The target was a DUF6527 family protein from Pseudomonadota, possibly a single domain of it.

Target sequence: MGGFTRISSILEKSGGMIFFECPGCSMLHGVNVEAEGRPRWGWNGSVDKPTFTPSIMVQFEQGEPPCTDLEMAEKIHRGEVVQTRVAKVCHSFVTDGRIQFLNDCTHHLAGQTVVIPPLEDDA

Starting nanobody, numbered sequentially along its chain: QVQLVESGGGLVQAGGSLRLSCAASESIFSRYNLGWFRQAPGPEREFVATISKDGIVDYYRNSVKGRFTISRDNAKNTVYLQMNNMKPEDTAVYYCAATRVPLSDNEEFYEYWGQGTQVTVSS

Computed backbone of the complex, before any changes:
């Protein structure tokens, strides 16, 4: 069972990873702070005002148009809609509980610094 | 209590298509990212595809990219895996799974799992 442990209002921990909500991507981002054999970030140990080093780069693809229902999925399957795969980048520094987004981010907070938002409560 | 139920598995000829469904409880569907894993005869379960809880982003194992499409139907709390141009190597038990971590191919982060549905591709 892959469990998550809430360690503050803004951080969760699982499997040697620390997770926080990215308001630019509207997704959790995670950094490995413990596991050997893969890239590992430094953590200042603060659960309320974390600093992670070095920068965090998250890269993924987004389908355009997005496939959010069965009708769209069927249109894409039949070739009636051609989905383009668009590269997305979120590149940031996390310092003292703040996220500084670099200008190469593909989302609306590029170049801005924000406070890490509170995590949603579990069900 | 059962929170994820797969259906739609079966026997299909190579080059054919099959659609899997994963019915999720409302609490899982609304708060979790959903994905598919598969296990062929042998020890390792492998990642297939995942879709974020808002349905906007998805991620695929390279060997299925362009052939498989993951989608979600929010009205029915259901995620689909449309599998096209199927090959004998797609033969496996397919599992639906749920995680708090978006775009993850790491099964360790998946907290809930269905019972699996068998897919067999004949040559």
């Amino acid at each position: 069972m892959g469990g998550f442990t809430r360690i503050s209002s803004i951080l969760e921990k699982s499997g040697g990873m620390i997770f926080f909500e990215c308001p630019g991507c509207s997704m959790l981002h995670g950094v490995n702070v413990e596991a050997e054999g893969r890239p590992r970030w430094g953590w200042n140990g603060s659960v309320d005002k974390p600093t992670f080093t070095p920068s965090i780069m998250v890269q993924f693809e987004q389908g355009e148009p997005p496939c959010t229902d069965l009708e769209m999925a069927e249109k894409i399957h039949r070739g009636e809609v051609v989905q383009t795969r668009v590269a997305k980048v979120c590149h940031s520094f996390v310092t003292d509980g703040r996220i500084q987004f670099l200008n190469d981010c593909t989302h609306h907070l590029a170049g801005q610094t924000v406070v890490i938002p509170p995590l949603e409560d579990d069900a | 209590q059962v929170q994820l139920v797969e259906s739609g598995g079966g026997l299909v000829q190579a080059g054919g298509s099959l659609r899997l469904s994963c019915a999720a409880s409302e609490s899982i569907f609304s708060r979790y990212n959903l994905g598919w894993f598969r296990q062929a005869p042998g020890p390792e379960r492998e990642f297939v595809a995942t879709i974020s809880k808002d349905g906007i982003v998805d991620y695929y194992r390279n060997s299925v990219k362009g052939r498989f499409t993951i989608s979600r139907d929010n009205a029915k709390n259901t995620v689909y895996l449309q599998m096209n141009n199927m090959k004998p190597e797609d033969t496996a038990v397919y599992y639906c799974a749920a995680t708090r971590v978006p775009l993850s191919d790491n099964e360790e982060f998946y907290e809930y799992w269905g019972q699996g549905t068998q897919v067999t591709v004949s040559s």

All structures and binding effects described here were computed predictions, not measurements.

## Mutant 1: R100H

R100H was predicted to weaken binding severely. In CDR3 of the starting design, R100 had lain against target F4 and formed salt bridges with target E12 and D122. Histidine, shorter and mostly neutral, probably could not replace those links, though the mutant gave no reliable pose to inspect. The starting design remained the incumbent.

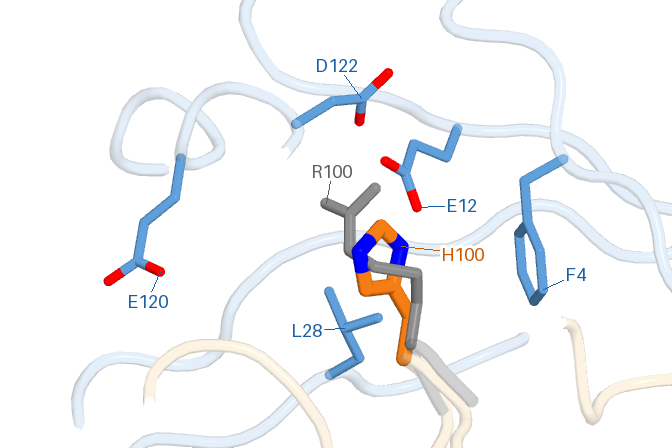
R100H near target F4, E12 and D122, with the old side chain gray, the new one orange and target residues blue. Here and below, any dashes link polar atoms that lie close in one sampled model; the text counts only contacts that most of the models share.

## Mutant 2: L103E

The computed verdict on L103E was reduced binding. CDR3 residue L103 had rested against target M27 and F60, and with glutamate the complex could not be modelled reliably. A charge was presumably unwelcome beside those nonpolar side chains. Leucine stayed.

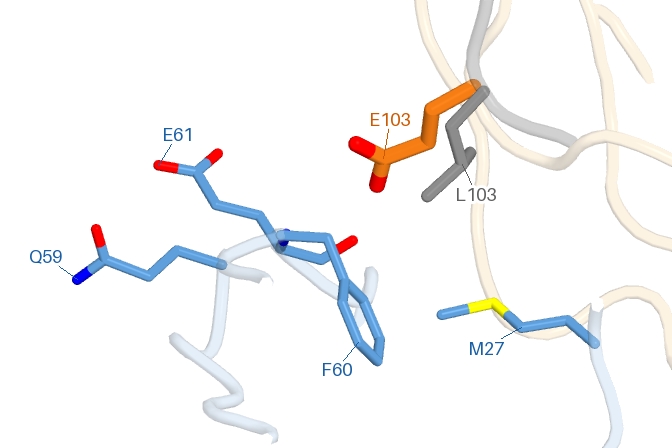
L103E with target M27, F60 and E61.

## Mutant 3: R31Y+D54Q

Checked in silico, R31Y+D54Q looked like a downgrade. R31 in CDR1 had hydrogen-bonded to the backbone of target D121 and touched A123, whereas tyrosine only leaned on D122. In CDR2, Q54 gained a hydrogen bond to the target's S26 backbone. Removing a positive charge beside the target's acidic tail may have outweighed that gain, and neither replacement was kept.

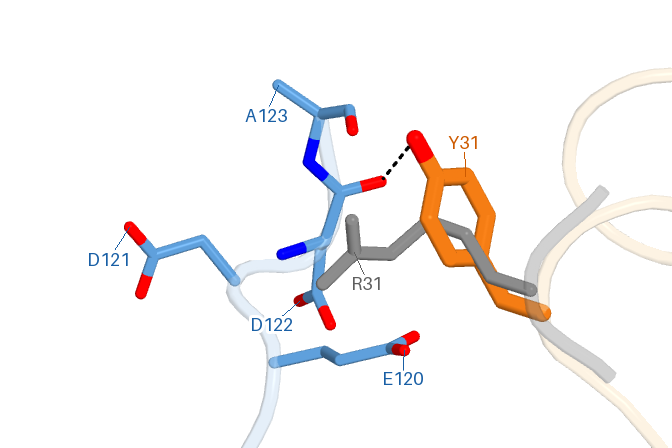
R31Y beside target E120, D121, D122 and A123.

## Mutant 4: P102F+E111D

Predicted binding verdict, P102F+E111D in the binder: about steady. In CDR3, proline had touched target M27 and L28. Phenylalanine reached C25, M27, H29, V58 and F60 and made a backbone hydrogen bond with L28. D111 touched target F4 as glutamate had, while framework contacts with target L70 and H77 were lost. The richer contacts at 102 brought no net gain, so the incumbent stood.

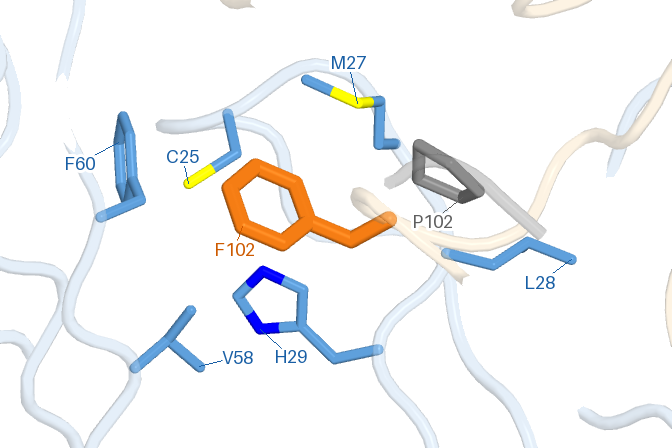
P102F among target C25, M27, L28, H29, V58 and F60.

## Mutant 5: V101P

V101P was predicted to weaken binding sharply. Valine in CDR3 had sat against the rings of target F4 and F19, and the mutant had no dependable pose. Proline restricts the backbone and removes its amide hydrogen, so it may have distorted the loop as well as displacing that nonpolar contact. It was rejected.

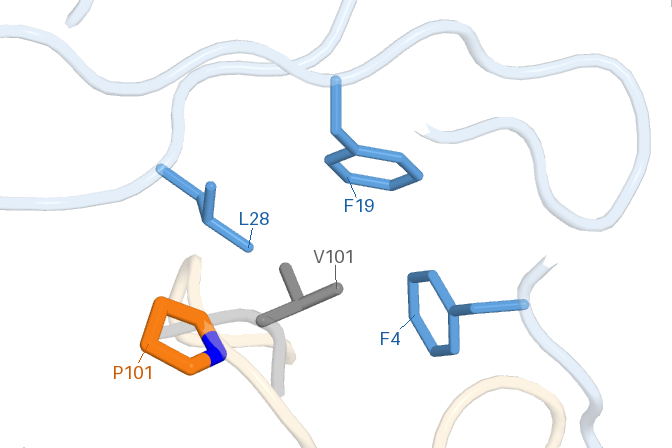
V101P laid onto the earlier design's pose, with target F4, F19 and L28.

## Mutant 6: P102F

The computed verdict on P102F alone was improved binding. The ring again lay among target C25, M27, H29, V58 and F60, apparently filling a largely nonpolar site that proline could not. The swap also freed a backbone amide, which may have enabled the hydrogen bond with target L28. By comparison, E111D seemed to have cancelled this benefit in mutant 4. This became the incumbent.

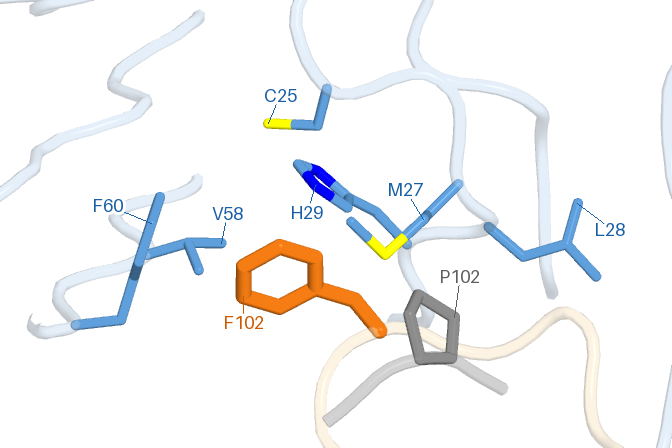
P102F with target C25, M27, L28, H29, V58 and F60.

## Mutant 7: F102L+F109L

On an in silico check, F102L+F109L looked like a step down. L102 kept target M27 and F60 but lost C25, H29, V58 and the backbone bond to L28. Farther along CDR3, L109 kept target F19 but gave up F4 and S14. Both smaller side chains covered less surface, and their costs could not be separated. The incumbent held.

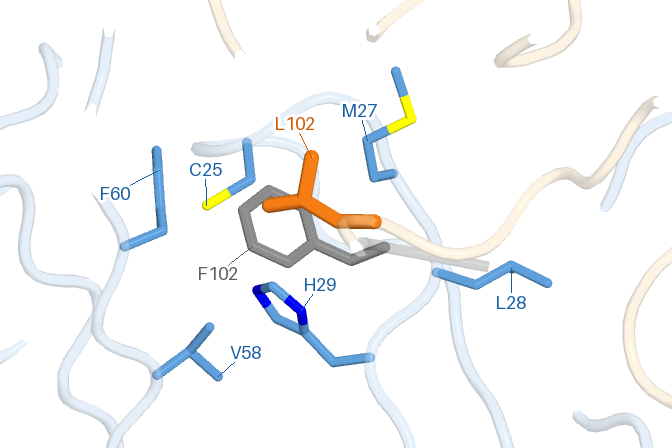
F102L with target C25, M27, L28, H29, V58 and F60.

## Mutant 8: N33S+I56F

Predicted binding verdict, N33S+I56F in the binder: improved. S33 in CDR1 touched target M27, as asparagine had. In CDR2, I56 had met target Q62, while F56 lay against P66 and T68 in a target loop. Aromatic rings stack well on proline, a plausible source of the gain, though neither replacement was tested alone. Both joined the incumbent.

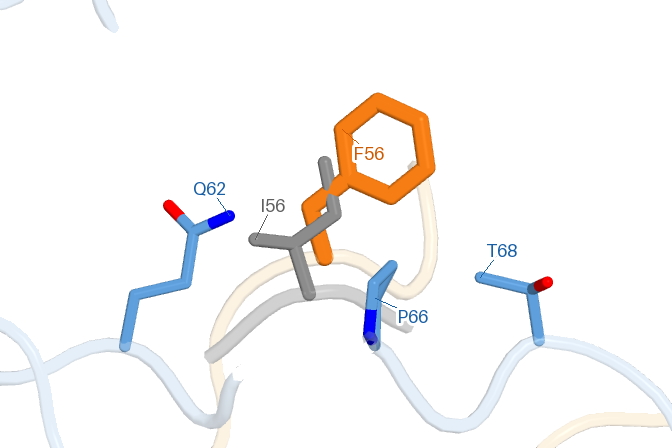
I56F near target Q62, P66 and T68.

## Mutant 9: K53F+T99S+F109L

K53F+T99S+F109L was expected to weaken binding. K53 in CDR2 had hydrogen-bonded to the target's S26 backbone and touched S26 and M27; phenylalanine kept only the touch on S26. In CDR3, S99 lost threonine's faint contact with target M27, and L109 lost target S14 and M17. Binder R31 also lost its bond to target D121. New backbone bonds from CDR2 to target G63 and C67 evidently did not compensate, and the mutant was dropped.

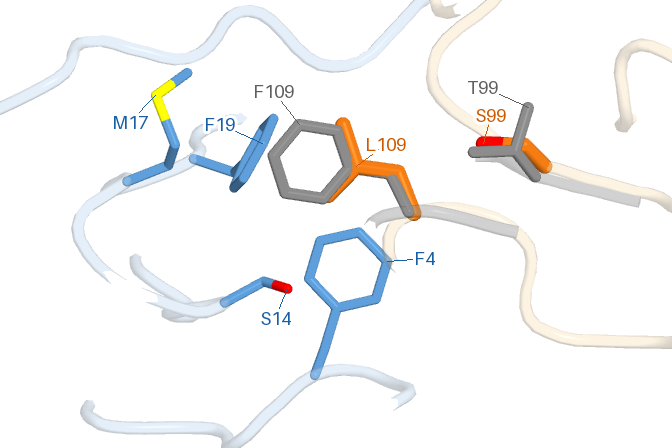
F109L and T99S, with target F4, S14, M17 and F19.

## Mutant 10: R31V+F56L+Y110R

The modelled verdict on R31V+F56L+Y110R was reduced binding. R31 had formed a salt bridge with target E120 and hydrogen bonds to the D121 and D122 backbone; valine made no lasting contact. L56 kept target P66 but lost T68, and CDR3 position 110 only grazed target G2 either way. As in mutant 3, the acidic tail seemed to favor arginine, although the change was not isolated. Nothing was carried forward.

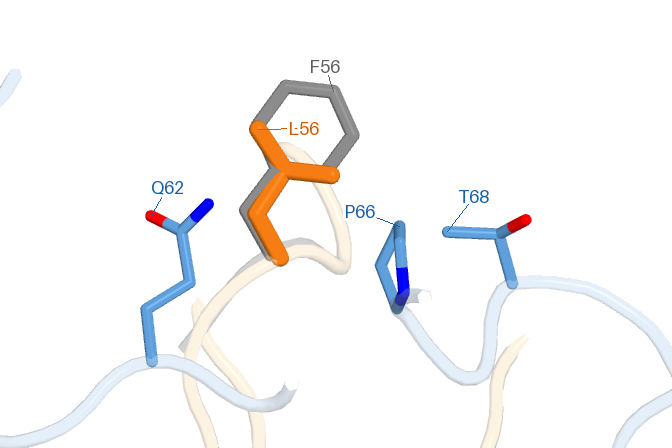
F56L near target Q62, P66 and T68.

## Mutant 11: T99S

Checked in silico, T99S alone looked like a downgrade. Both threonine and serine merely brushed target M27, although binder S33 lost its contact with that methionine. The contacts explained little; threonine's methyl group may have helped shape the base of CDR3. T99 stayed.

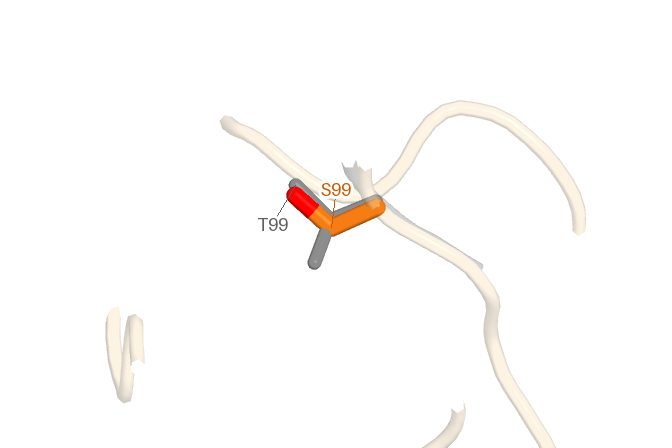
T99S, with no target residue close enough to be drawn.

## Mutant 12: G55P+R100Y+F102L

Predicted binding verdict, G55P+R100Y+F102L in the binder: worsened. Y100 gained hydrogen bonds to target E21 and the S26 backbone but gave up the salt bridge with E12. L102 again lost target C25, H29 and V58, and CDR2 position 55 remained marginal as proline. The lost charge pair and the underfilled site at 102 were both plausible causes. The incumbent was unchanged.

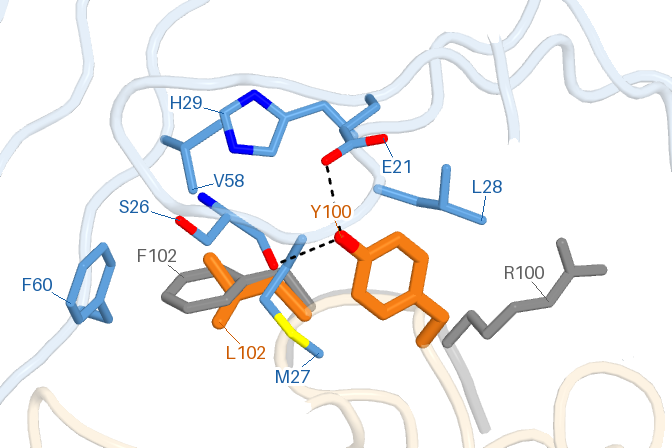
R100Y and F102L, with target E21, S26, M27, L28, H29, V58 and F60.

## Mutant 13: Y110I

Y110I was predicted to weaken binding. Neither side chain did more than skim target G2, so direct contacts offered no explanation. Elsewhere some contacts formed, while binder S33, F56 and F102 lost target M27, T68 and C25, respectively. Tyrosine may have supported the CDR3 conformation, and it was retained.

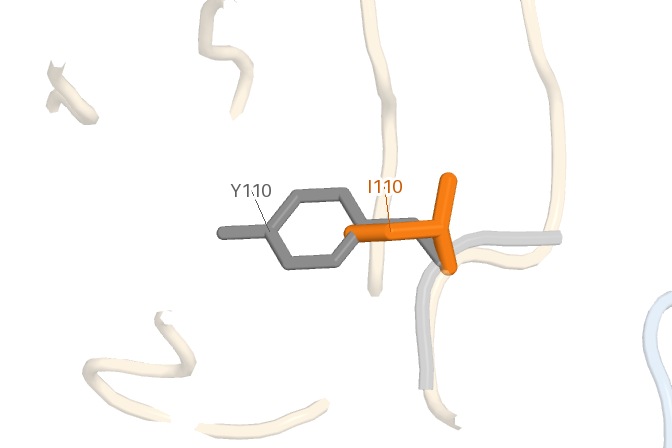
Y110I, with no target residue near enough to appear.

## Mutant 14: V57S+E107P+F109L

The computed verdict on V57S+E107P+F109L was improved binding. S57 in CDR2 kept valine's contact with target F60 and added a hydrogen bond to Q62, while binder D58 gained a backbone bond with target E61. P107 only grazed target M1 but may have stiffened CDR3. L109 retained just target F19; having also appeared in mutants 7 and 9, it may have been tolerated rather than helpful. No replacement could be credited alone, and all three entered the incumbent.

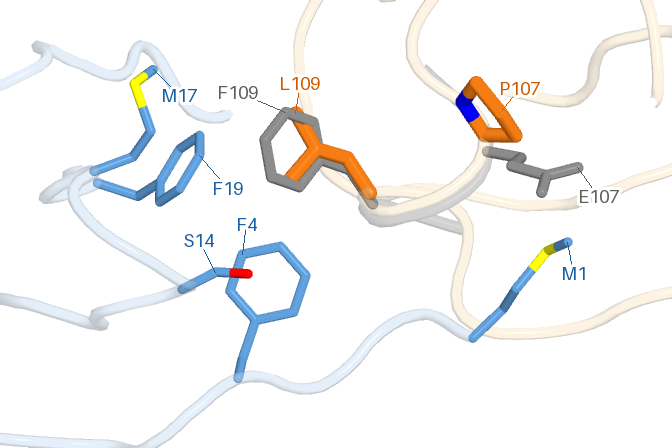
F109L and E107P, with target M1, F4, S14, M17 and F19.

## Mutant 15: S27N+S57T+Y112S

An in silico check of S27N+S57T+Y112S suggested a downgrade. N27 in CDR1 and S112 in CDR3 lost their predecessors' faint contacts with target A123. T57 still touched target F60 and hydrogen-bonded to Q62, but binder D58 lost its backbone bond with target E61, and binder R31 its bond to target D122. These indirect losses may have mattered most. The mutant was set aside.

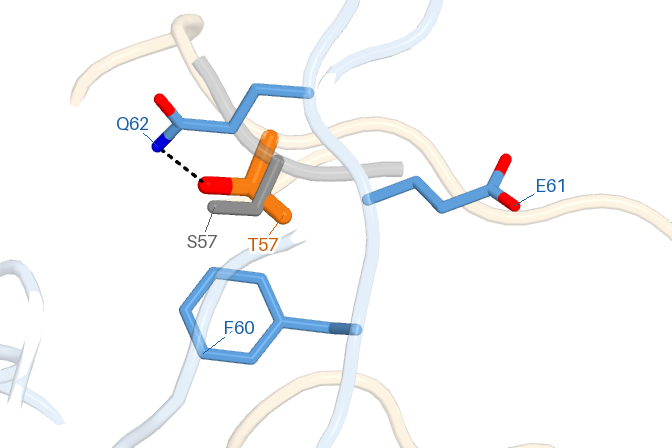
S57T with target F60, E61 and Q62.

## Mutant 16: S33F+G55V+Y112F

Predicted binding verdict, S33F+G55V+Y112F in the binder: much worsened. S33 had sat against target M27, while G55 and Y112 had been only in glancing contact with target C67 and A123. No trustworthy pose emerged. A ring at 33 may have crowded the methionine, or valine may have strained the CDR2 turn. None was kept.

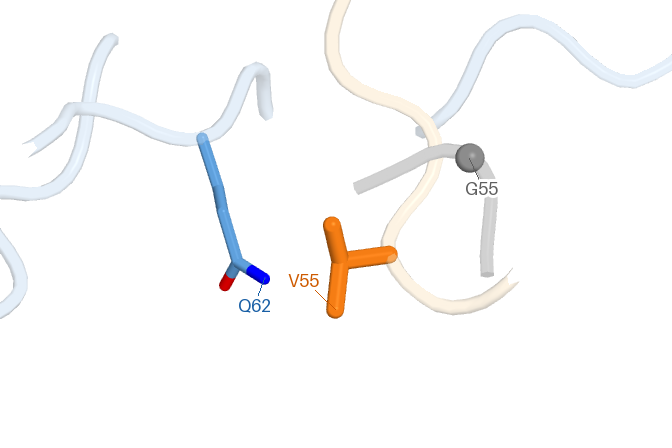
G55V near target Q62.

## Mutant 17: S33N+F56I+V101P

S33N+F56I+V101P was predicted to weaken binding greatly. The first two replacements undid mutant 8: N33 lost target M27, and I56 kept target Q62 but lost P66 and T68. P101 made contact and a backbone bond with target L28 but left F4 and F19. Proline had also fared very badly alone, so it probably contributed. The incumbent stayed.

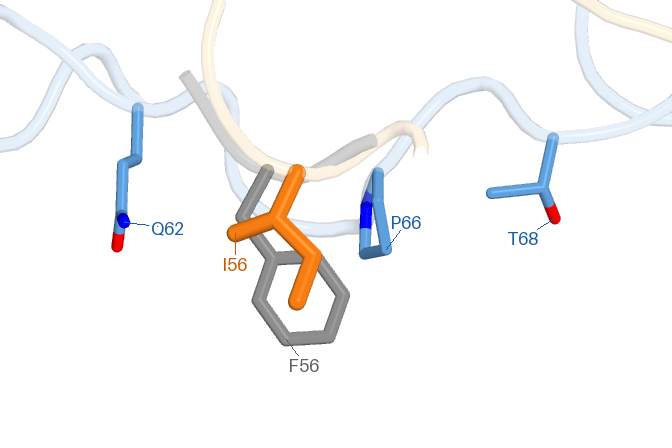
F56I near target Q62, P66 and T68.

## The final design

Mutant 14 was the best overall, predicted to bind far better than the start and with a confidently modelled interface. It carried N33S+I56F+V57S+P102F+E107P+F109L.

Final sequence: QVQLVESGGGLVQAGGSLRLSCAASESIFSRYSLGWFRQAPGPEREFVATISKDGFSDYYRNSVKGRFTISRDNAKNTVYLQMNNMKPEDTAVYYCAATRVFLSDNPELYEYWGQGTQVTVSS

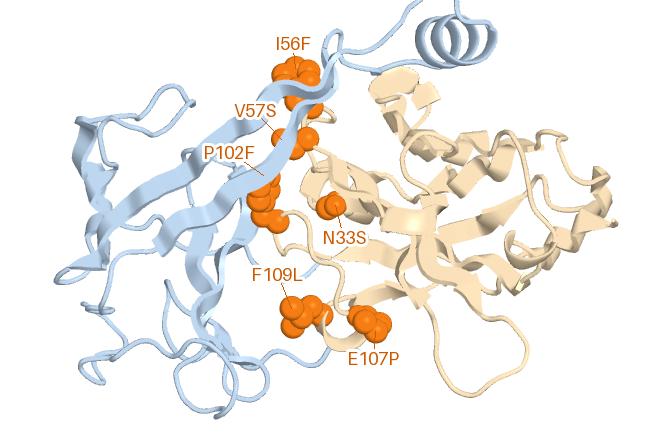
The whole final complex, with the target pale blue, the binder pale orange and side chains that differ from the start as orange spheres.

## What the predictions favored

The predictions favored a nonpolar core in CDR3: valine at 101 against target F4 and F19, an aromatic ring at 102 among target C25, M27, H29, V58 and F60, and leucine at 103 against target F60. P102F was the only gain traced to a single replacement.

Around that core they favored binder R100 paired with target E12, R31 along the target's acidic tail, and K53 bonded to the target's S26 backbone. With less certainty, they favored a small residue at 33 by target M27, an aromatic at 56 over target P66, and serine at 57 bonded to target Q62. Framework salt bridges, binder R19 to target E74 and binder K65 to target E61, persisted but were never tested.

The clearest things to avoid were histidine at 100, proline at 101 and glutamate at 103. Leucine at 102 and bulk at 33 or 55 appeared only in losing combinations. T99S and Y110I also lowered predicted binding, so even positions that hardly met the target were not free to change.